The target is a YceI-like domain protein from Saprospira, annotated as binding lipids or polyisoprenoids; the sequence may cover just one domain.

Target sequence: MKQLWISLSMLLFATSLTAQSTVTFKIKNAGFTVPGSFSDFKTEIKYDKKVPRQSYFNGSIQVKSIDTDNNARDKHLRNEDFFEVDTYPEMSFQSTAVSEVSANRLKIAGNLKIKNVSKKVVFEVKVSEKNGKTVFDTELQINRRDFEVGGSSWTLANKLTLFLHIEQ

The starting design is a 63-residue minibinder with three helices: MNPDYNPAVREALETFREMLADPDLSPKQRRFLEEQYDYYASRPNLTRKEILDRLYFEQKKAQ

The site on the target comprises a stretch of strand and loop from Asn29 to Pro35, loop residues Asp69 and Asn70, helical residues Ala72, Arg73 and His76, and another loop carrying Trp154 and Thr155.

All structures and binding changes here are computed, and none has been checked by measurement. Each variant is compared with the reference, the best design so far, which is initially the starting design.

## Variant 1

Explain whether Ala12→Val/Leu55→Ala is predicted to gain or lose affinity compared with the reference.

Result: It loses predicted affinity. Binder Ala12 (helix 1) and Leu55 (helix 3) both rest against target Phe32, and Leu55 also meets target Ala30. The variant has no reliable pose. Valine may crowd the ring or alanine may leave a gap; the pair cannot distinguish these possibilities.

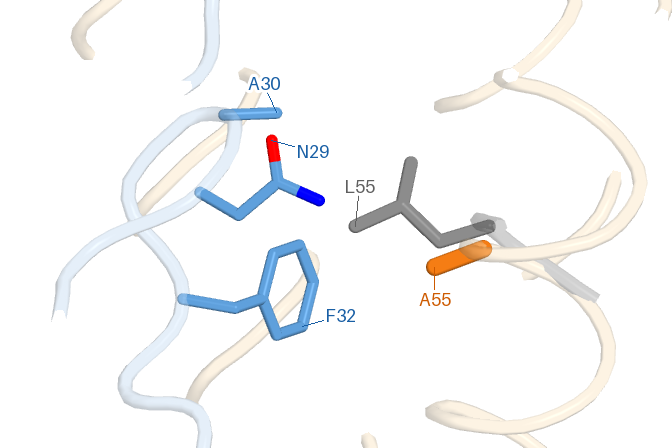
Leu55→Ala overlaid on the reference pose near target Asn29, Ala30 and Phe32, with the old side chain gray, the new one orange and target residues blue. Only one of the repeated predictions is pictured each time, with dashes for its possible hydrogen bonds; the discussion ignores those that don't recur across predictions.

## Variant 2

Is predicted binding preserved in Met19→Leu/Asp53→Gln?

Result: No, it is reduced. In the reference, Met19 (helix 1) touches target Ala30, and Asp53 (helix 3) hydrogen-bonds to target Asn70. The variant's placement is uncertain. Leucine's shorter reach or glutamine's extra length and lack of charge could be responsible.

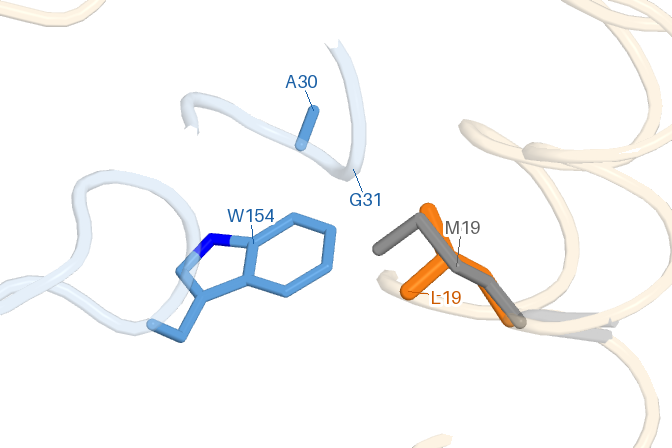
Met19→Leu overlaid on the reference pose near target Ala30, Gly31 and Trp154.

## Variant 3

Comment on whether Tyr56→Lys is expected to favour or disfavour binding.

Result: It disfavours binding in the model. Tyr56 (helix 3) lies against target Ala72 and Arg73 and hydrogen-bonds to target His76. Lysine yields no dependable pose, plausibly because it removes the broad ring and brings positive charge near that arginine.

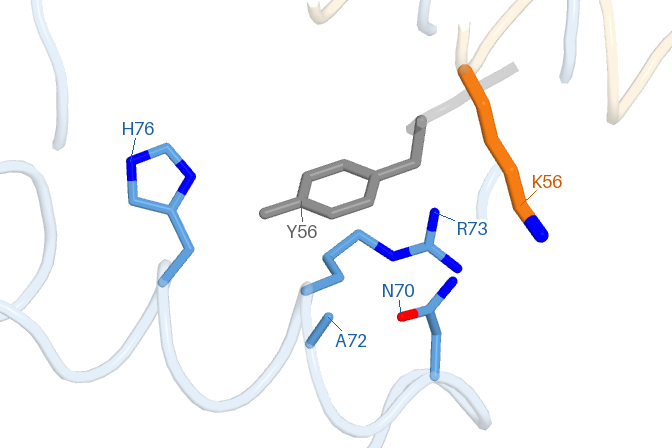
Tyr56→Lys with target Asn70, Ala72, Arg73 and His76.

## Variant 4

Does Thr15→Leu lose predicted affinity?

Result: Yes, predicted affinity falls. Thr15 (helix 1) sits against target Gly31 and Phe32, whereas the leucine variant cannot be placed with confidence. Leucine branches farther from the backbone than threonine, which may fit poorly here.

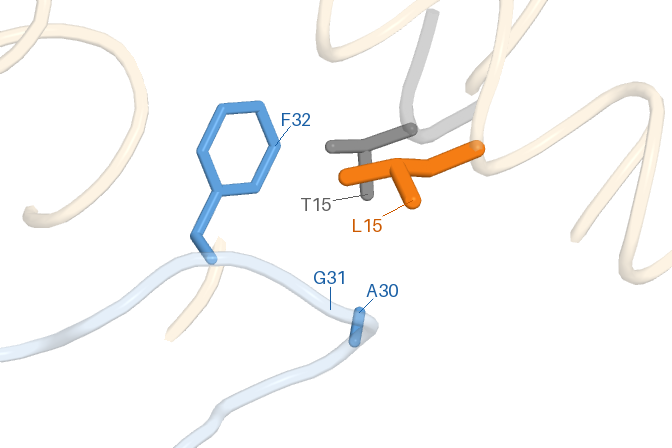
Thr15→Leu with target Ala30, Gly31 and Phe32.

## Variant 5

Is this binder predicted to be improved by Thr15→Ile?

Result: It appears so, and the variant becomes the reference. Ile15 keeps threonine's contacts with target Gly31 and Phe32. Unlike leucine, isoleucine shares threonine's branching at the β-carbon, so it probably preserves the fit while adding nonpolar surface.

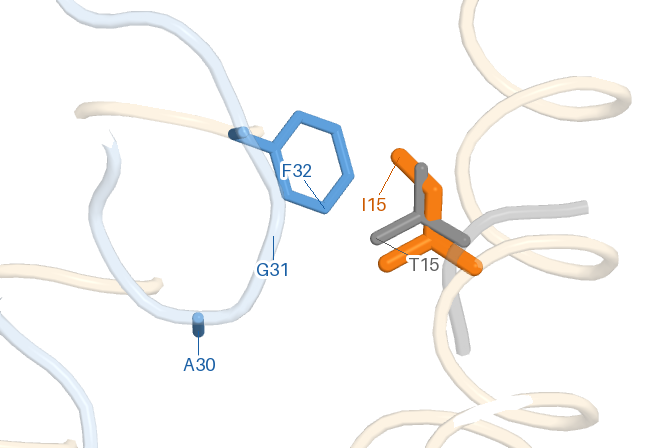
Thr15→Ile with target Ala30, Gly31 and Phe32.

## Variant 6

Explain whether Arg48→Tyr is expected to gain or lose affinity.

Result: It gains predicted affinity and is carried forward. Arg48 (helix 3) hydrogen-bonds to the backbone of target Thr33 in the starting design, but only grazes target Phe32 and Thr33 in the reference. Tyr48 makes that backbone bond, perhaps more steadily because it is stiffer. Binder Leu52 and Leu55 also pick up contacts with target Val34 and Asn29, respectively.

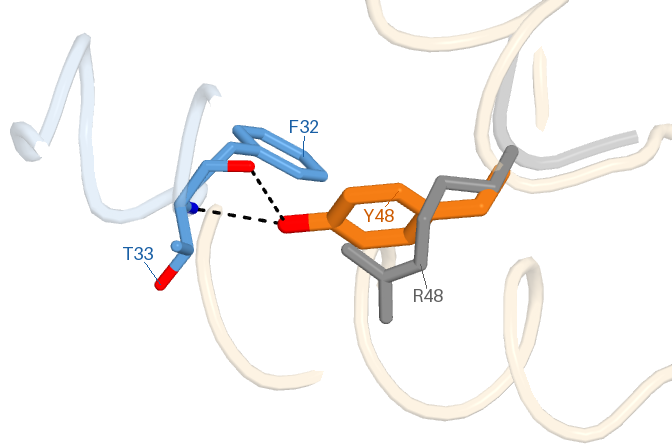
Arg48→Tyr with target Phe32 and Thr33.

## Variant 7

Is modelled binding preserved in Lys60→Met?

Result: It is preserved and improved, so Met60 joins the reference. Lys60 (helix 3) has no lasting target contact, whereas methionine reaches target His76, although binder Leu55 loses touch with target Asn29. An uncharged, flexible chain may settle more readily against the histidine ring.

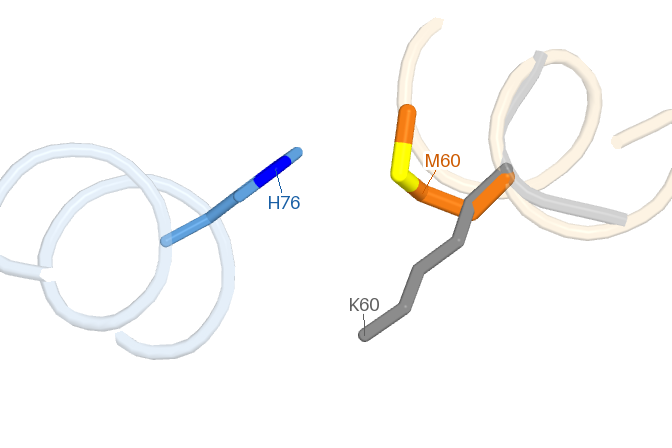
Lys60→Met with target His76.

## Variant 8

Comment on whether Gln29→Arg favours or disfavours predicted binding.

Result: It does neither appreciably, and the reference stands. At binder position 29 (helix 2), glutamine and arginine both lie against target Trp154. Either long side chain can apparently cover the ring, with no evident benefit from the charge.

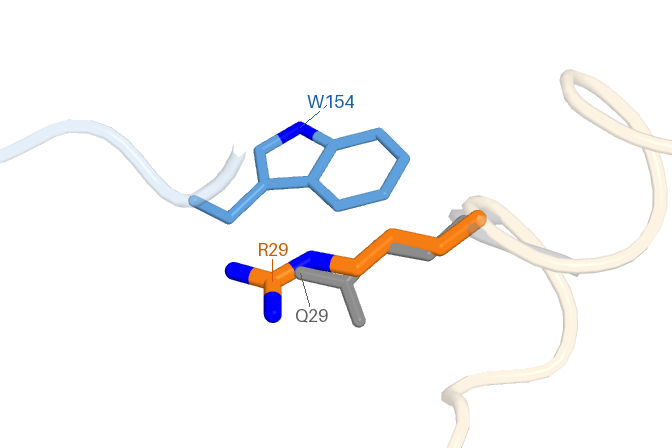
Gln29→Arg with target Trp154.

## Variant 9

Is Asp4→Arg expected to lose affinity?

Result: No, predicted affinity is about the same, and the edit is not kept. Neither residue at this binder loop position stays in contact with the target, which probably explains why reversing the charge matters little.

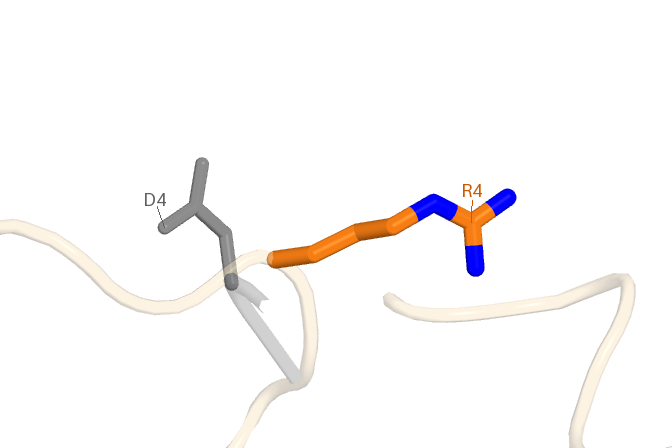
Asp4→Arg, with no target residue close enough to show.

## Variant 10

Is this binder improved in the model by Asp53→Leu?

Result: It appears not; predicted binding worsens sharply. Leucine cannot reproduce the hydrogen bond from Asp53 to target Asn70, and no trustworthy pose emerges. Together with the earlier glutamine variant, this suggests that a short, acidic side chain suits this polar patch.

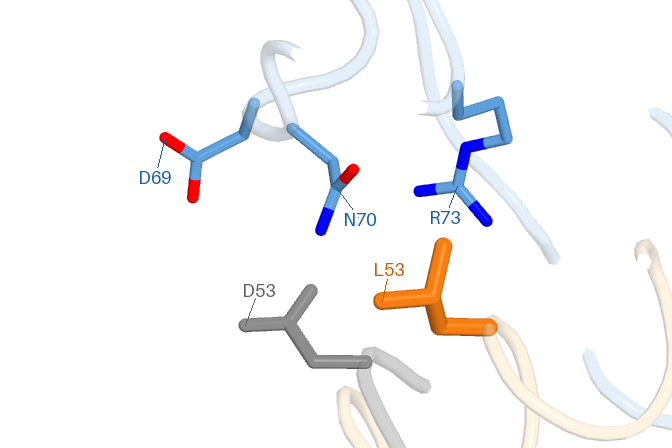
Asp53→Leu with target Asp69, Asn70 and Arg73.

## Variant 11

Explain whether Gln29→Arg/Leu55→Phe is predicted to gain or lose affinity.

Result: It gains predicted affinity, and both edits enter the reference. Arg29 still meets target Trp154, and Phe55 takes over leucine's contacts with target Ala30 and Phe32, while binder Met60 no longer touches target His76. Since Gln29→Arg alone was neutral, phenylalanine probably supplies the gain by covering this nonpolar patch more fully.

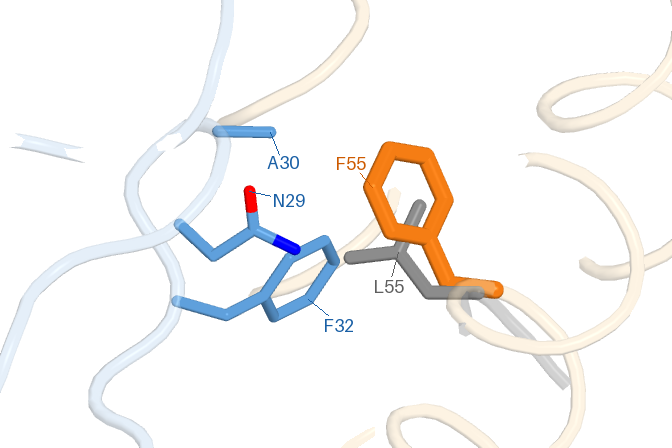
Leu55→Phe with target Asn29, Ala30 and Phe32.

## Variant 12

Is predicted binding preserved in Arg29→Met/Ile51→Trp?

Result: No, it is greatly reduced. Arg29 contacts target Trp154 and Ile51 (helix 3) contacts target Phe32, but the variant finds no convincing arrangement. Tryptophan may be too bulky beside Phe32, though the methionine could also contribute.

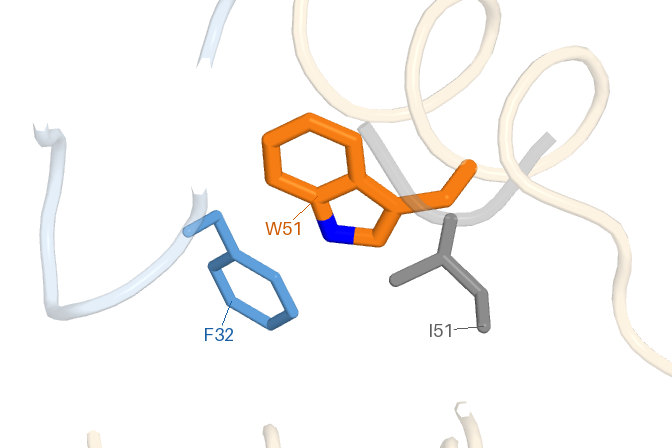
Ile51→Trp overlaid on the reference pose near target Phe32.

## Variant 13

Comment on whether Ile15→Phe is expected to favour or disfavour binding.

Result: It strongly disfavours predicted binding. Ile15 nestles against target Gly31 and Phe32; with phenylalanine, the pose becomes unreliable. Like leucine, phenylalanine lacks β-branching, and it is larger still, suggesting that shape matters here more than hydrophobicity alone.

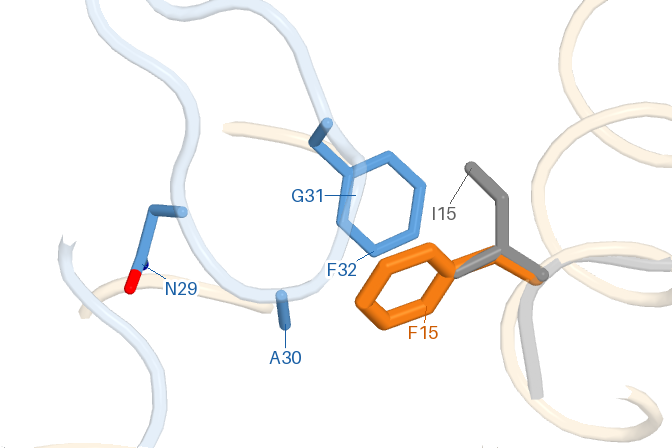
Ile15→Phe overlaid on the reference pose near target Asn29, Ala30, Gly31 and Phe32.

## Variant 14

Does Lys49→Asn lose affinity in the model?

Result: Yes, the predicted loss is large. Lys49 (helix 3) lies along target Asp69, forms a salt bridge with it and hydrogen-bonds to its backbone. The variant has no well-defined placement, probably because asparagine lacks both the reach and the positive charge.

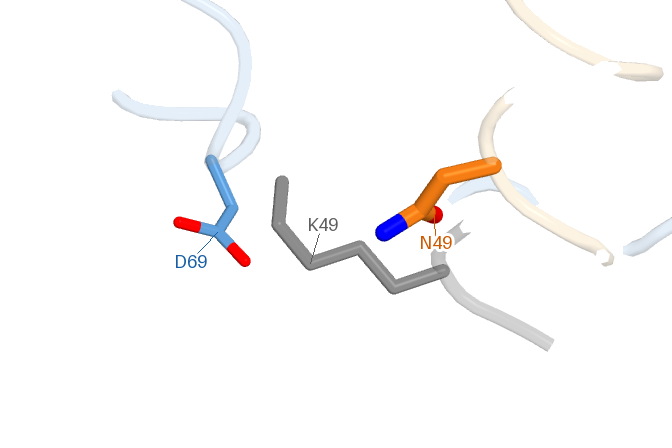
Lys49→Asn with target Asp69.

## Variant 15

Is this binder predicted to be improved by Ile51→His?

Result: It appears not; modelled binding is much worse. Ile51 offers target Phe32 a nonpolar surface, and histidine leaves the binder's position uncertain. Histidine and the earlier tryptophan both have flat rings with polar nitrogen, which may fit this spot less well than an aliphatic chain.

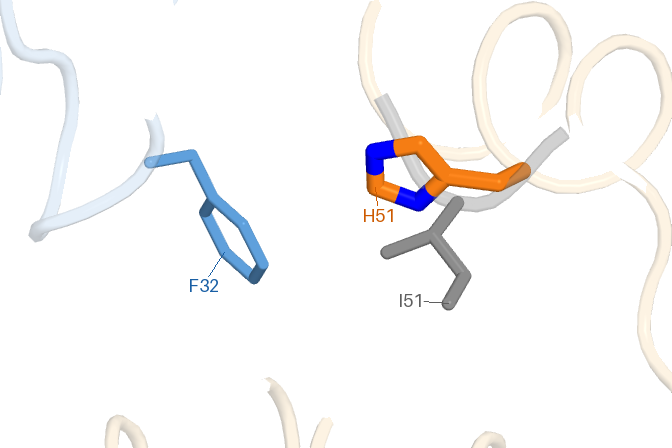
Ile51→His overlaid on the reference pose near target Phe32.

## Variant 16

Explain whether Leu33→Phe is expected to gain or lose affinity.

Result: It loses a great deal of predicted affinity. Binder position 33 (helix 2) touches target Trp154 with either residue, but other contacts shift. Binder Asp53 gains packing with target Asn70 and a salt bridge to target Arg73, and Phe55 reaches target Asn29. Meanwhile, binder Tyr56 loses target Ala72, and Gln59 loses its hydrogen bond to target Asn29. The larger ring may displace the binder, though these mixed changes do not explain so large a drop.

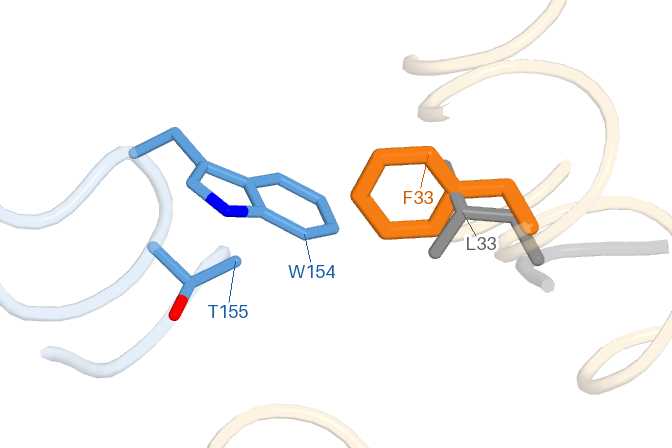
Leu33→Phe with target Trp154 and Thr155.

## Variant 17

Is modelled binding preserved in Ala8→Asn/Phe57→Glu?

Result: It is preserved and improved, and both edits are carried forward. Neither position 8 (helix 1) nor position 57 (helix 3) holds a target contact before or after. Both become more polar, but the contacts do not explain the gain, and neither edit can be credited alone.

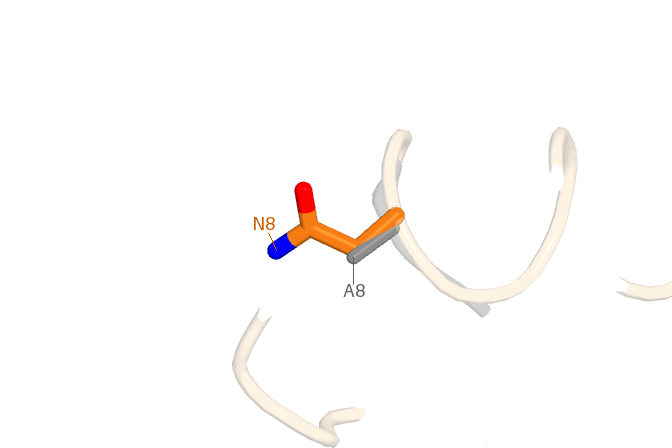
Ala8→Asn, with no target residue close enough to show.

## Variant 18

Comment on whether Arg29→Asp/Leu33→Phe favours or disfavours predicted binding.

Result: It disfavours binding in the model. Both positions still touch target Trp154, but the binder's own Phe32 loses that contact while its Leu25 gains it. Packing around the tryptophan seems to be rearranged. Leu33→Phe was already unfavourable alone, so aspartate's role remains unclear.

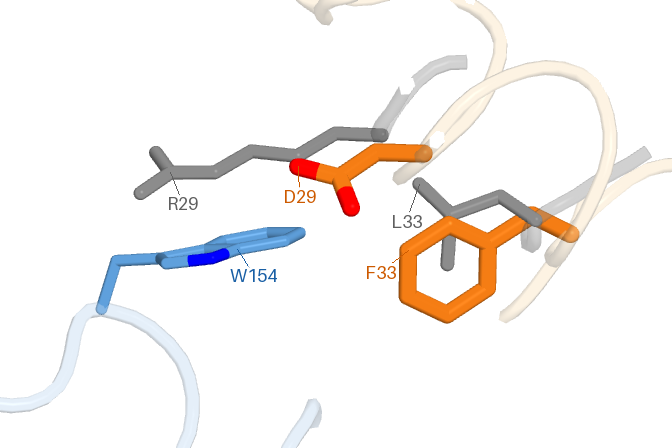
Arg29→Asp/Leu33→Phe with target Trp154.

## Variant 19

Does Ile15→Met/Leu52→Arg lose predicted affinity?

Result: Yes, it falls steeply. Ile15 contacts target Gly31 and Phe32, and Leu52 (helix 3) contacts target Phe32 and Val34. The variant cannot be positioned reliably. Methionine gives up β-branching and arginine puts charge against a nonpolar patch, so either could be responsible.

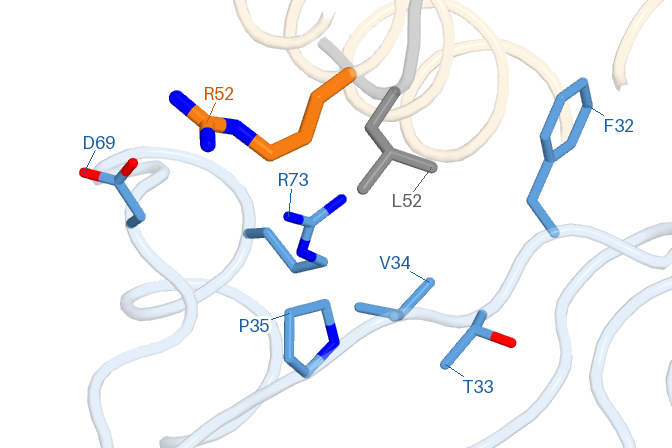
Leu52→Arg overlaid on the reference pose near target Phe32, Val34, Asp69 and Arg73.

## What the target wants

The best design is variant 17, carrying Ala8→Asn/Thr15→Ile/Gln29→Arg/Arg48→Tyr/Leu55→Phe/Phe57→Glu/Lys60→Met. It is predicted to bind far better than the starting design, with a confidently modelled interface.

Final sequence: MNPDYNPNVREALEIFREMLADPDLSPKRRRFLEEQYDYYASRPNLTYKEILDRFYEEQMKAQ

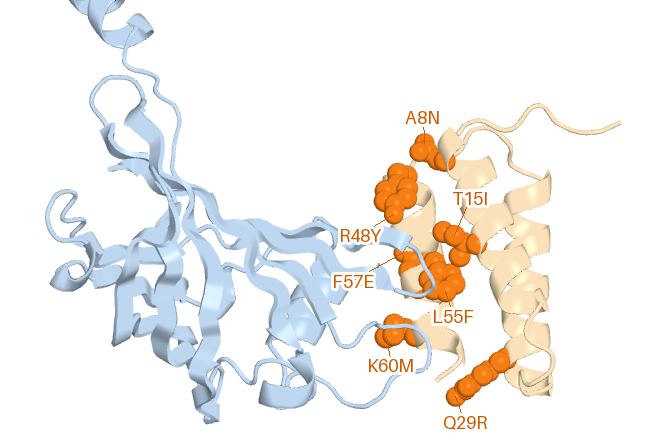
The final complex, with the target pale blue, the binder pale orange and side chains that differ from the start as orange spheres.

The predictions favour a closely fitted, nonpolar surround for target Phe32, built from binder Ala12, Ile15, Phe16, Tyr48, Ile51, Leu52 and Phe55. Position 15 prefers a β-branched hydrophobe and position 51 an aliphatic chain, while rings suit positions 48 and 55. Target Trp154 is covered by binder Met19, Arg29, Phe32 and Leu33, with glutamine also tolerated at 29.

The polar contacts come from helix 3. The predictions favour a long, positive Lys49 for target Asp69, a short, acidic Asp53 for target Asn70, and tyrosines at 48 and 56 that combine packing with hydrogen bonds to the target's Thr33 backbone and His76, respectively. Binder Gln59 bonds to target Asn29 and Thr155, though it is never varied.

The choices to avoid, according to the predictions, are leucine or phenylalanine at binder position 15, phenylalanine at 33, histidine and possibly tryptophan at 51, and replacements that give up the charge of Lys49 or Asp53 or the ring of Tyr56.